# A nanobody on the helical face of an HPt domain

The surface this nanobody covers is a helical face of a bacterial HPt domain-containing protein, where hydrophobic side chains lie beside serines and acidic residues. Every structure and binding outcome here comes from computation, not measurement.

Target sequence: MEWVDRKVLQQLAEDIGPDMLPVVIAVFIEEVGEQLSQLRPLYEQGEWEALARVAHSMKSSCGSYGAMTSYQQVMALEMASKQADVAEAERQLQLLEASLPQVLAFLTDYQ

Starting nanobody: EVQLVESGGGLVQAGGSLRLSCVASGIWYWADLIAWYRQPPGNERDWVATITQEPAKNADSVKGRFTVSRDNAKNTLYLQMNSLEPEDTATYYCWDAAPVIWGQGTLVTVSS

Modelled complex:
């Protein structure tokens, strides 16, 4: 299973300069990791609008860095949050809590 | 989707100054890392400067001449360019790291 599409990362390096790639990967890891830690509290508090906004931001970031499995999961979480679908939001949150750390680990070792 | 819009480019004589602005259209949340890039005619994009939550860092070629700042109340990123040289002629882009978003660019032309 490929957690991150390497072609997306290669194109990003071409667009921003190869020397910048490690810097922006570190930013992604820190910001998305923080966003991941926010999801469970927002879900438990029933903060559906905030949960949808954080999921939307994570979706955009995952797409930019080629994390397509996480992209689909946060998209489903965003949709569930907009509908206040408690069961579906929980299911997607559990999937993200299992998958996204693996994405971050992959990116930590990339290069 | 939200777009980044640069302004302030134009024609200036060597030794002059310009201030570029970058404003997000719509609702926008800046990442912890924001940058300016430039693309000289016929060349690839070059990193110019980065601003994080900490003070900005600049490329060696512009160190001491360019200053990056942000105004969070106006949701605006600035690039102050002083002591301009013909080699600074380029299209200047603002950029956000997470998600990755590029502005559309503003042309700066420095004449000798």
């Amino acid at each position: 299973m490929e957690w991150v599409d390497r072609k997306v990362l290669q194109q990003l390096a071409e667009d921003i300069g190869p020397d910048m790639l490690p810097v922006v990967i570190a930013v992604f890891i820190e910001e998305v990791g923080e966003q991941l830690s926010q999801l469970r509290p927002l879900y438990e508090q029933g903060e559906w609008e905030a949960l949808a906004r954080v999921a939307h931001s994570m979706k955009s970031s995952c797409g930019s860095y080629g994390a397509m499995t996480s992209y689909q999961q946060v998209m489903a979480l965003e949709m569930a949050s907009k509908q206040a679908d408690v069961a579906e939001a929980e299911r997607q949150l559990q999937l993200l809590e299992a998958s996204l750390p693996q994405v971050l680990a992959f990116l930590t070792d990339y290069q | 989707e939200v777009q980044l819009v640069e302004s302030g480019g134009g024609l200036v004589q060597a030794g002059g100054s310009l201030r570029l602005s970058c404003v997000a259209s719509g609702i926008w949340y800046w990442a912890d890392l924001i940058a300016w890039y430039r693309q000289p005619p016929g060349n690839e994009r070059d990193w110019v400067a980065t601003i994080t939550q900490e003070p900005a860092k600049n490329a060696d070629s512009v160190k001491g001449r360019f200053t990056v700042s942000r105004d969070n109340a106006k949701n605006t990123l600035y690039l102050q360019m002083n002591s301009l040289e013909p080699e600074d002629t380029a299209t200047y882009y603002c950029w956000d790291a997470a998600p990755v978003i590029w502005g559309q660019g503003t042309l700066v032309t420095v004449s000798s």

Nanobody numbering is sequential along the chain. Target residues are always marked as such; all others, and all changes, belong to the binder. Each round alters the parent sequence, the best design so far, which stays in place unless a round improves on it.

## CDR1 and CDR3 against the helices

Round 1 makes L33F and V100L. L33 rests on target V27, while V100 sits against target L12, S64 and Y65. How is binding affected?

Result: Predicted binding strength decreases, and no reliable pose emerges. Both replacements stay hydrophobic but are larger, so crowding is possible.

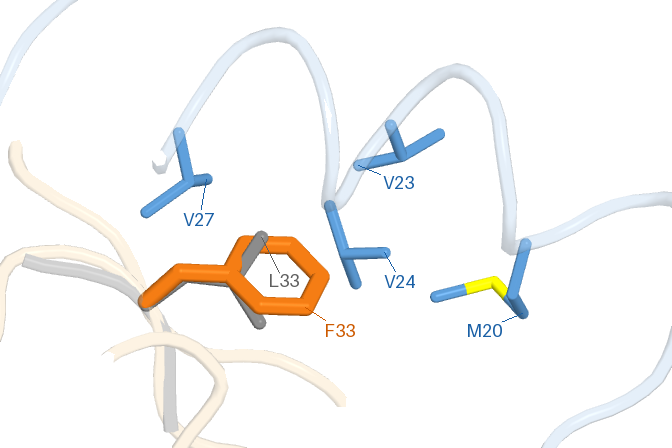
L33F near target M20, V23, V24 and V27, with the old side chain gray, the new one orange and target residues blue. These views use one predicted model apiece and draw its polar contacts as dashes; the text counts only contacts that most of the models share.

Round 2 makes A31E and A97T. A31 grazes target E31, and A97 makes a backbone hydrogen bond to target Y65. Is the binder likely to be stickier?

Result: No, it is predicted to be less sticky, with its placement uncertain. The glutamate may repel target E31, or the branched threonine may fit poorly.

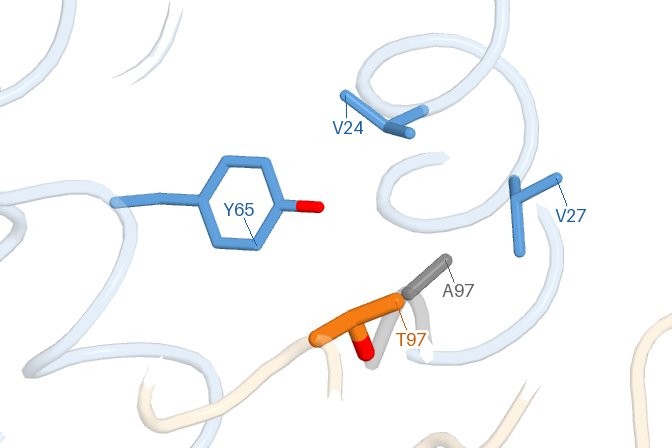
A97T beside target V24, V27 and Y65.

Round 3 makes L33H and A98G. L33 touches target V27, and A98 brushes target E31 and S61. Is affinity gained or lost?

Result: It loses predicted affinity and has no convincing docking. Histidine brings polarity to a greasy contact and glycine may loosen CDR3; either could cost.

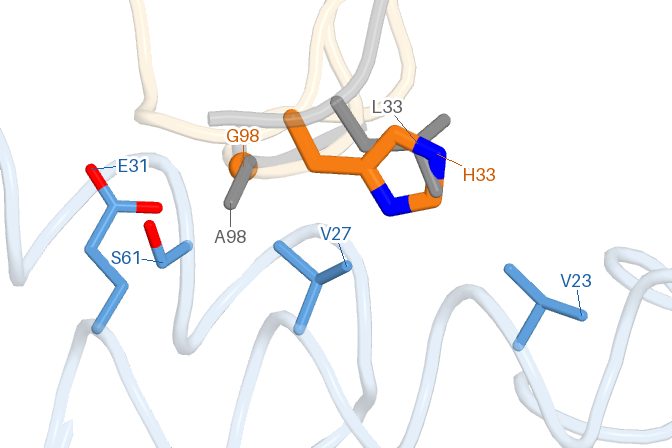
L33H and A98G with target V23, V27, E31 and S61.

Round 4 pairs L33F with P99M, replacing the residues lying on target V27 and S60, respectively. Is this favourable or unfavourable?

Result: Unfavourable in the model, which cannot settle on a pose. Phenylalanine's bulk is again a suspect, though the proline is lost too.

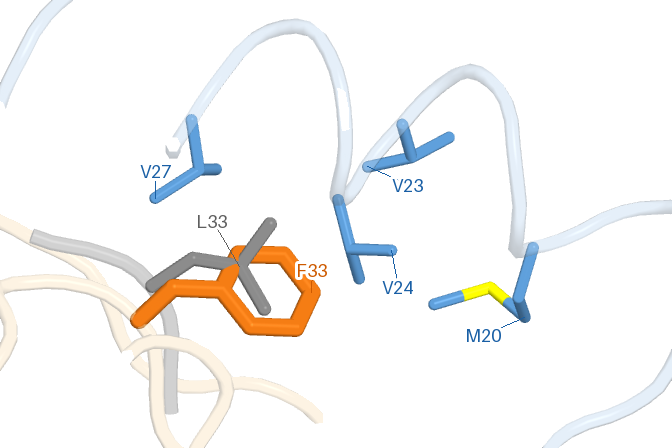
L33F among target M20, V23, V24 and V27.

Round 5 makes A31L and P99L. A31 is just within reach of target E31, and P99 contacts target S60. What happens to binding?

Result: Computed binding strength decreases, leaving the orientation in doubt. Two leucines may suit this polar edge poorly.

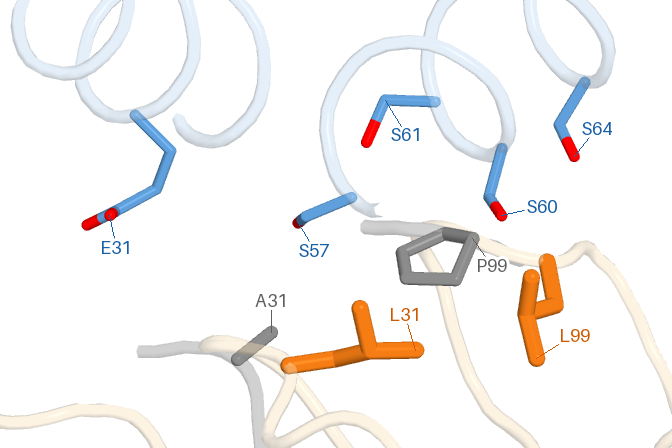
P99L and A31L near target E31, S57, S60, S61 and S64.

## CDR3 beside the target's serines

Round 6 makes A98K and P99T. A98 skims target E31 and S61, and P99 leans on target S60. Does the binder become stickier?

Result: No, predicted binding is about unchanged. K98 forms a salt bridge with target E31 and a hydrogen bond with target S57. T99 gains a backbone hydrogen bond to target S64, but V100 loses its own, and W102 leaves target D15. Gains and losses appear to cancel.

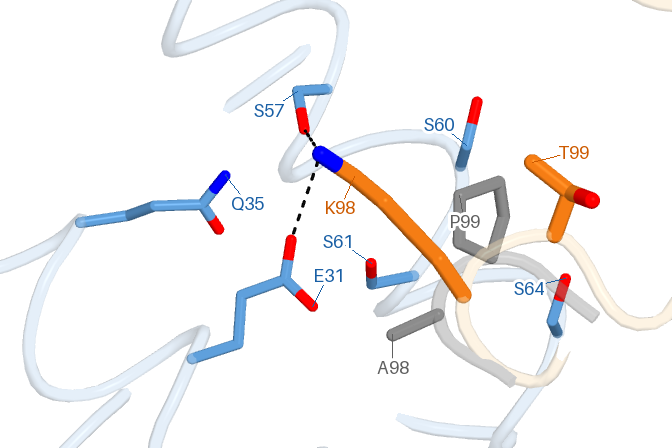
A98K and P99T with target E31, Q35, S57, S60, S61 and S64.

Round 7 makes A97L and P99R. The backbone of A97 bonds to target Y65, and P99 meets target S60. Does affinity rise or fall?

Result: Predicted affinity falls, without a trustworthy complex. Two large side chains may be too much for a loop lying close to the target.

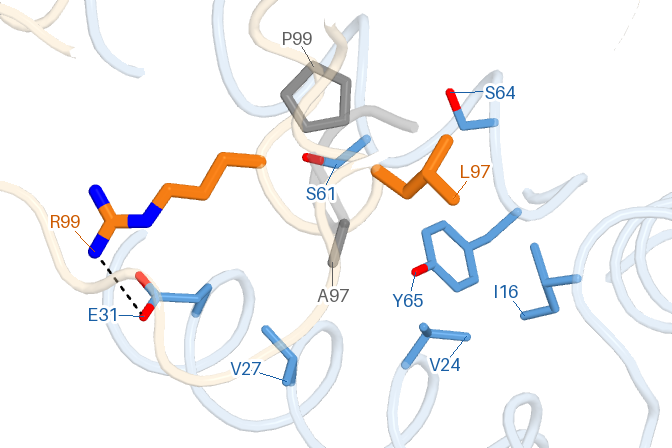
P99R and A97L near target V24, V27, E31, S61, S64 and Y65.

Round 8 makes Y29I and A98K. Y29 has no lasting target contact, and A98 lightly touches target E31 and S61. Is the pair favourable?

Result: It is predicted to be unfavourable, and the pose is unresolved. Y29 may help shape CDR1, or the lysine may depend on its earlier partner, T99; the contacts cannot decide.

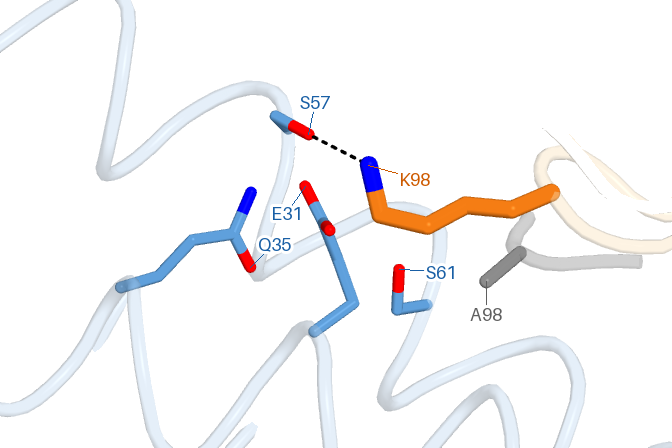
A98K beside target E31, Q35, S57 and S61.

Round 9 makes L33M and P99V, at the contacts with target V27 and S60. What is the impact on binding?

Result: Modelled binding strength decreases, with no dependable placement. Both changes keep hydrophobic character, so shape or loop rigidity may matter.

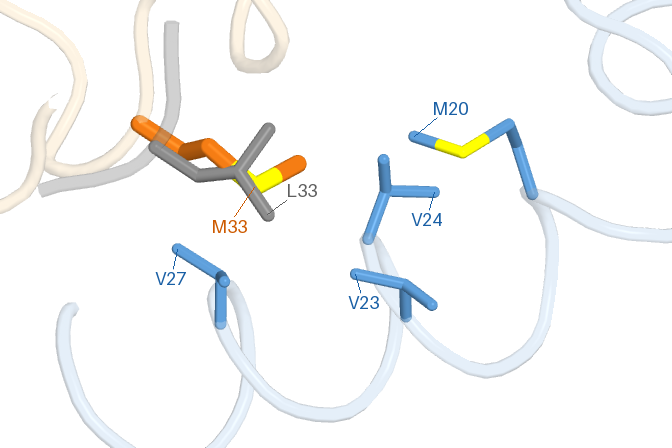
L33M with target M20, V23, V24 and V27.

Round 10 combines L33F, opposite target V27, with P99S, opposite target S60. Is this likely to be stickier?

Result: No, it is expected to be less sticky, and its docking is uncertain. L33F has now fared worse with three different partners, which casts suspicion on the ring without isolating it.

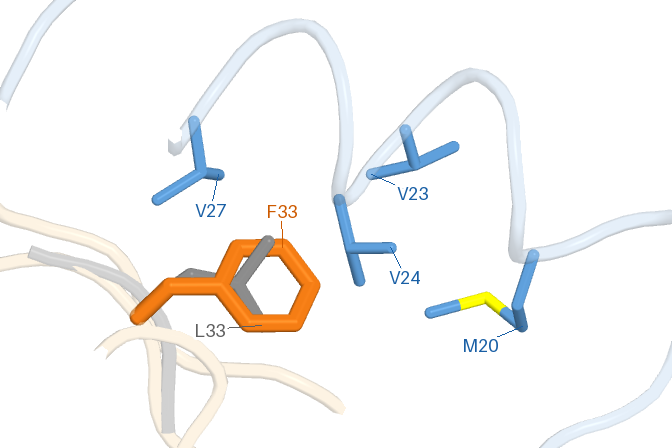
L33F facing target M20, V23, V24 and V27.

## CDR2 and the region around target E31

Round 11 makes T50A and P99L. T50 in CDR2 grazes target M20, and P99 rests on target S60. Is affinity gained or lost?

Result: It loses predicted affinity, and no clear pose forms. Proline may help hold the CDR3 turn, although round 6 suggests it is replaceable in some settings.

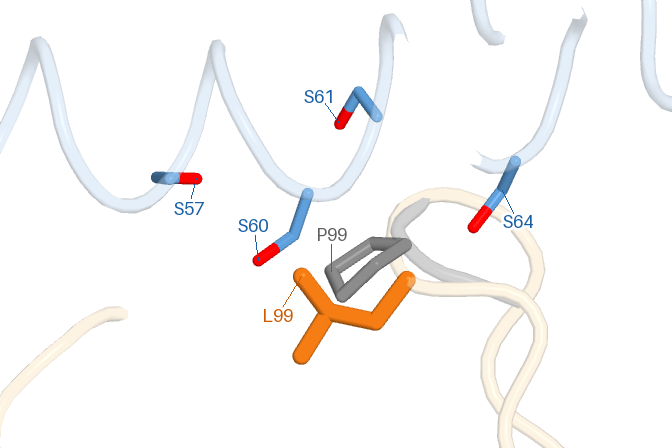
P99L near target S57, S60, S61 and S64.

Round 12 makes D32E and T50F. D32 makes a backbone hydrogen bond to target E31 but lies near the like charges of target E30 and E31. T50 only brushes target M20. Is this favourable or unfavourable?

Result: Favourable in the prediction, and this becomes the parent sequence. The pose shifts: E32 reaches target V27 while staying near target E31, and F50 covers target M20 and V23. W28 picks up target R53, and W102 loses target D15. Added nonpolar contact or more distance from target E30 could explain the gain.

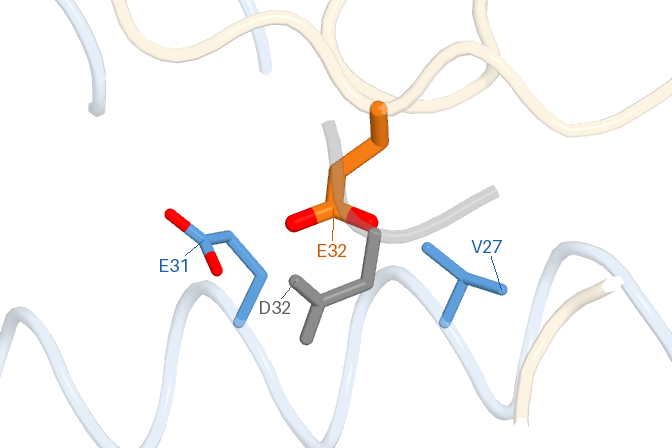
D32E beside target V27 and E31.

Round 13 makes F50T and A98M. F50 lies on target M20 and V23, while A98 scarcely reaches target S61. How does binding respond?

Result: Predicted binding strength increases, and both changes carry forward. M98 settles against target F28, E31 and S61, while T50 again only grazes target M20. W102 regains target D15, and W28 leaves target R53. Methionine's flexible, nonpolar chain plausibly fills space that alanine leaves empty, though the reversion may also contribute.

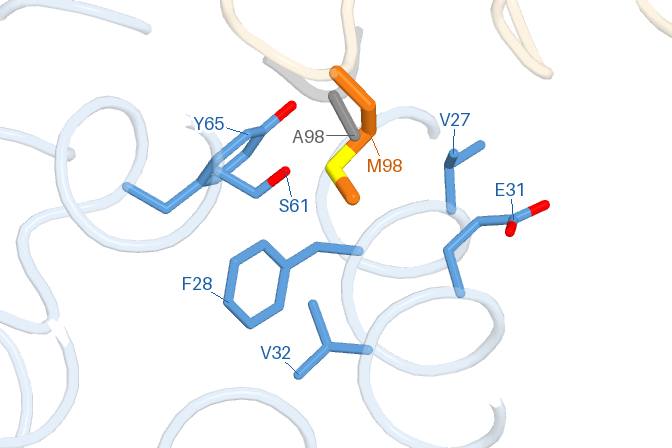
A98M among target V27, F28, E31, V32, S61 and Y65.

## Around target Y65 and I16

Round 14 makes Y29R and V100I. Y29 now touches target S57. V100 contacts target L12, S64 and Y65, with a backbone hydrogen bond to that serine. Is the binder stickier?

Result: No, it is predicted to be less sticky. I100 keeps the valine's contacts, while R29 leaves target S57 and only skims target E31. Losing the tyrosine's packing is a possible cause, but the extra bulk at 100 is not ruled out.

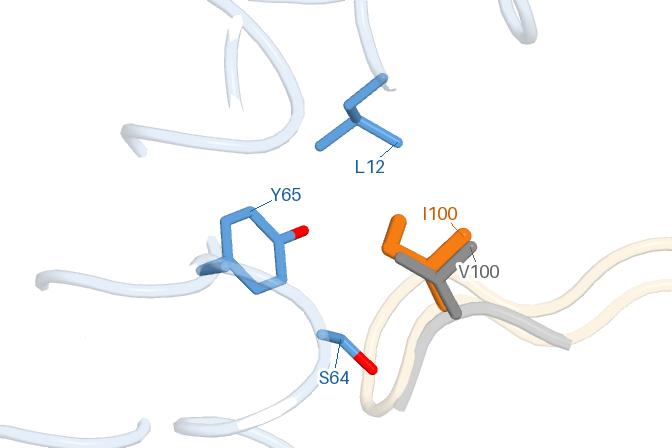
V100I with target L12, S64 and Y65.

Round 15 makes E32Y and A97I. E32 lies against target V27 and E31; A97 touches target V24 and bonds to target Y65 through its backbone. Does affinity rise or fall?

Result: Predicted affinity falls sharply, with no credible pose. Removing the acid should ease repulsion, so bulk at either position is the likelier problem.

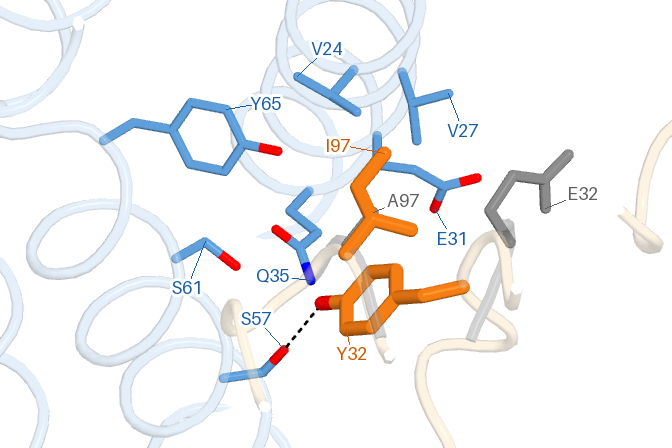
A97I and E32Y near target V24, V27, E31, S57, S61 and Y65.

Round 16 makes A56N and A97L. A56 in CDR2 has no regular target contact, while A97 sits against target V24 and Y65. Is the pair favourable?

Result: It is strongly unfavourable in the model, which cannot place the binder reliably. Every enlargement of A97 has accompanied a loss, suggesting room for little more than a methyl group.

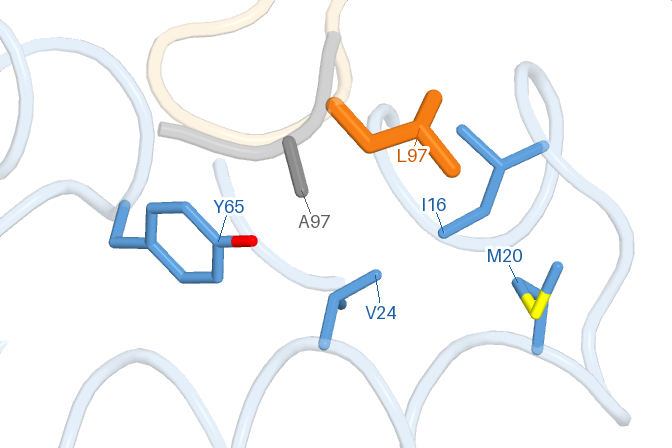
A97L beside target I16, M20, V24 and Y65.

Round 17 makes E32S and W95F. E32 touches target V27 and the like-charged target E31, and W95 covers target I16 and V24. What is the effect on binding?

Result: Computed binding strength increases, giving a new parent sequence. S32 hydrogen-bonds to target E31. F95 keeps target I16 but not V24, and W47 loses target M20. Trading repulsion for a hydrogen bond is a plausible reason, though the smaller ring may also fit better.

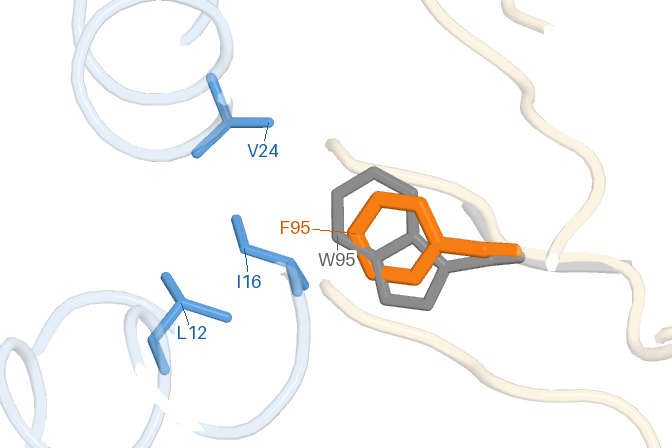
W95F near target L12, I16 and V24.

Round 18 makes M98K and V100Q. M98 spans target V27, F28, E31 and S61, and V100 nestles against target L12, S64 and Y65. Is this likely to be stickier?

Result: No, it is predicted to be far less sticky, and no stable placement appears. Both changes put polar groups into largely hydrophobic contacts, probably at a cost that a salt bridge to target E31 could not repay.

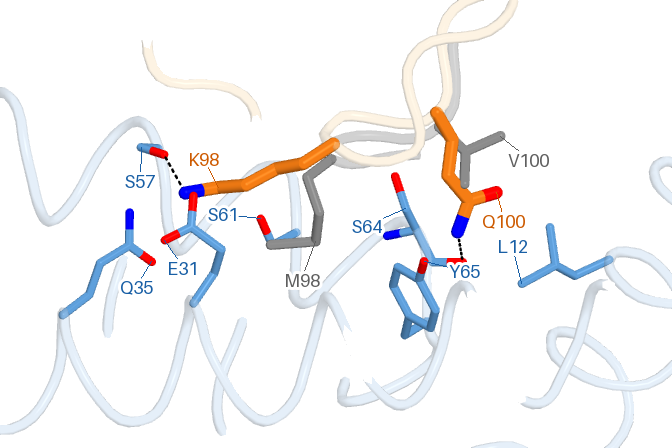
M98K and V100Q with target L12, E31, S57, S61, S64 and Y65.

Round 19 makes L33M and F95Y. L33 rests on target M20 and V27, and F95 on target I16. Is affinity gained or lost?

Result: It loses predicted affinity. M33 keeps target M20 but trades target V27 for V23 and V24, while Y95 stays on target I16. Losing that valine contact, or adding a hydroxyl in nonpolar surroundings, may be responsible.

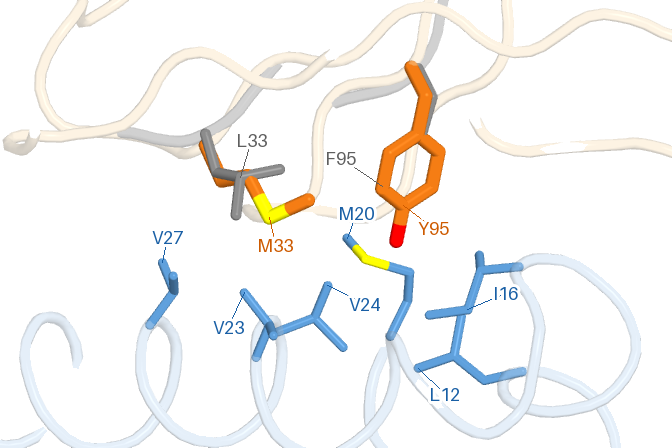
L33M and F95Y among target L12, I16, M20, V23, V24 and V27.

## What this target wants

The best design comes from round 17 and differs from the start by D32S, W95F and A98M. Its predicted binding is far better, and its modelled interface is confident.

Final nanobody: EVQLVESGGGLVQAGGSLRLSCVASGIWYWASLIAWYRQPPGNERDWVATITQEPAKNADSVKGRFTVSRDNAKNTLYLQMNSLEPEDTATYYCFDAMPVIWGQGTLVTVSS

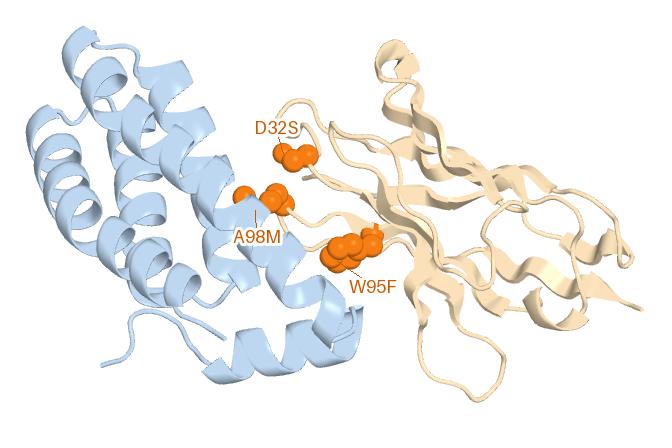
The whole final complex, with the target pale blue, the binder pale orange and side chains that differ from the start as orange spheres.

Changes always come in pairs, so preferences at single positions are inferences. The predictions favour a closely fitted, mostly hydrophobic CDR3: phenylalanine at 95 on target I16, a small alanine at 97 by target V24 and Y65, and methionine at 98 reaching target V27 and F28. Proline at 99 suits target S60, and valine at 100 fits target L12, S64 and Y65. The backbones of A97 and V100 add hydrogen bonds.

In CDR1, they favour leucine at 33 on target M20 and V27, and a small, neutral hydrogen-bonding residue at 32 facing target E31. Threonine suffices at 50. Framework residues Y37 and W102, never varied, flank target I16.

The predictions argue against enlarging A97, replacing L33 or Y29, and putting bulk or polarity at 100. They give no reason to trade away P99, keep an acid beside target E31, or swap the nonpolar contact at 98 for a charge.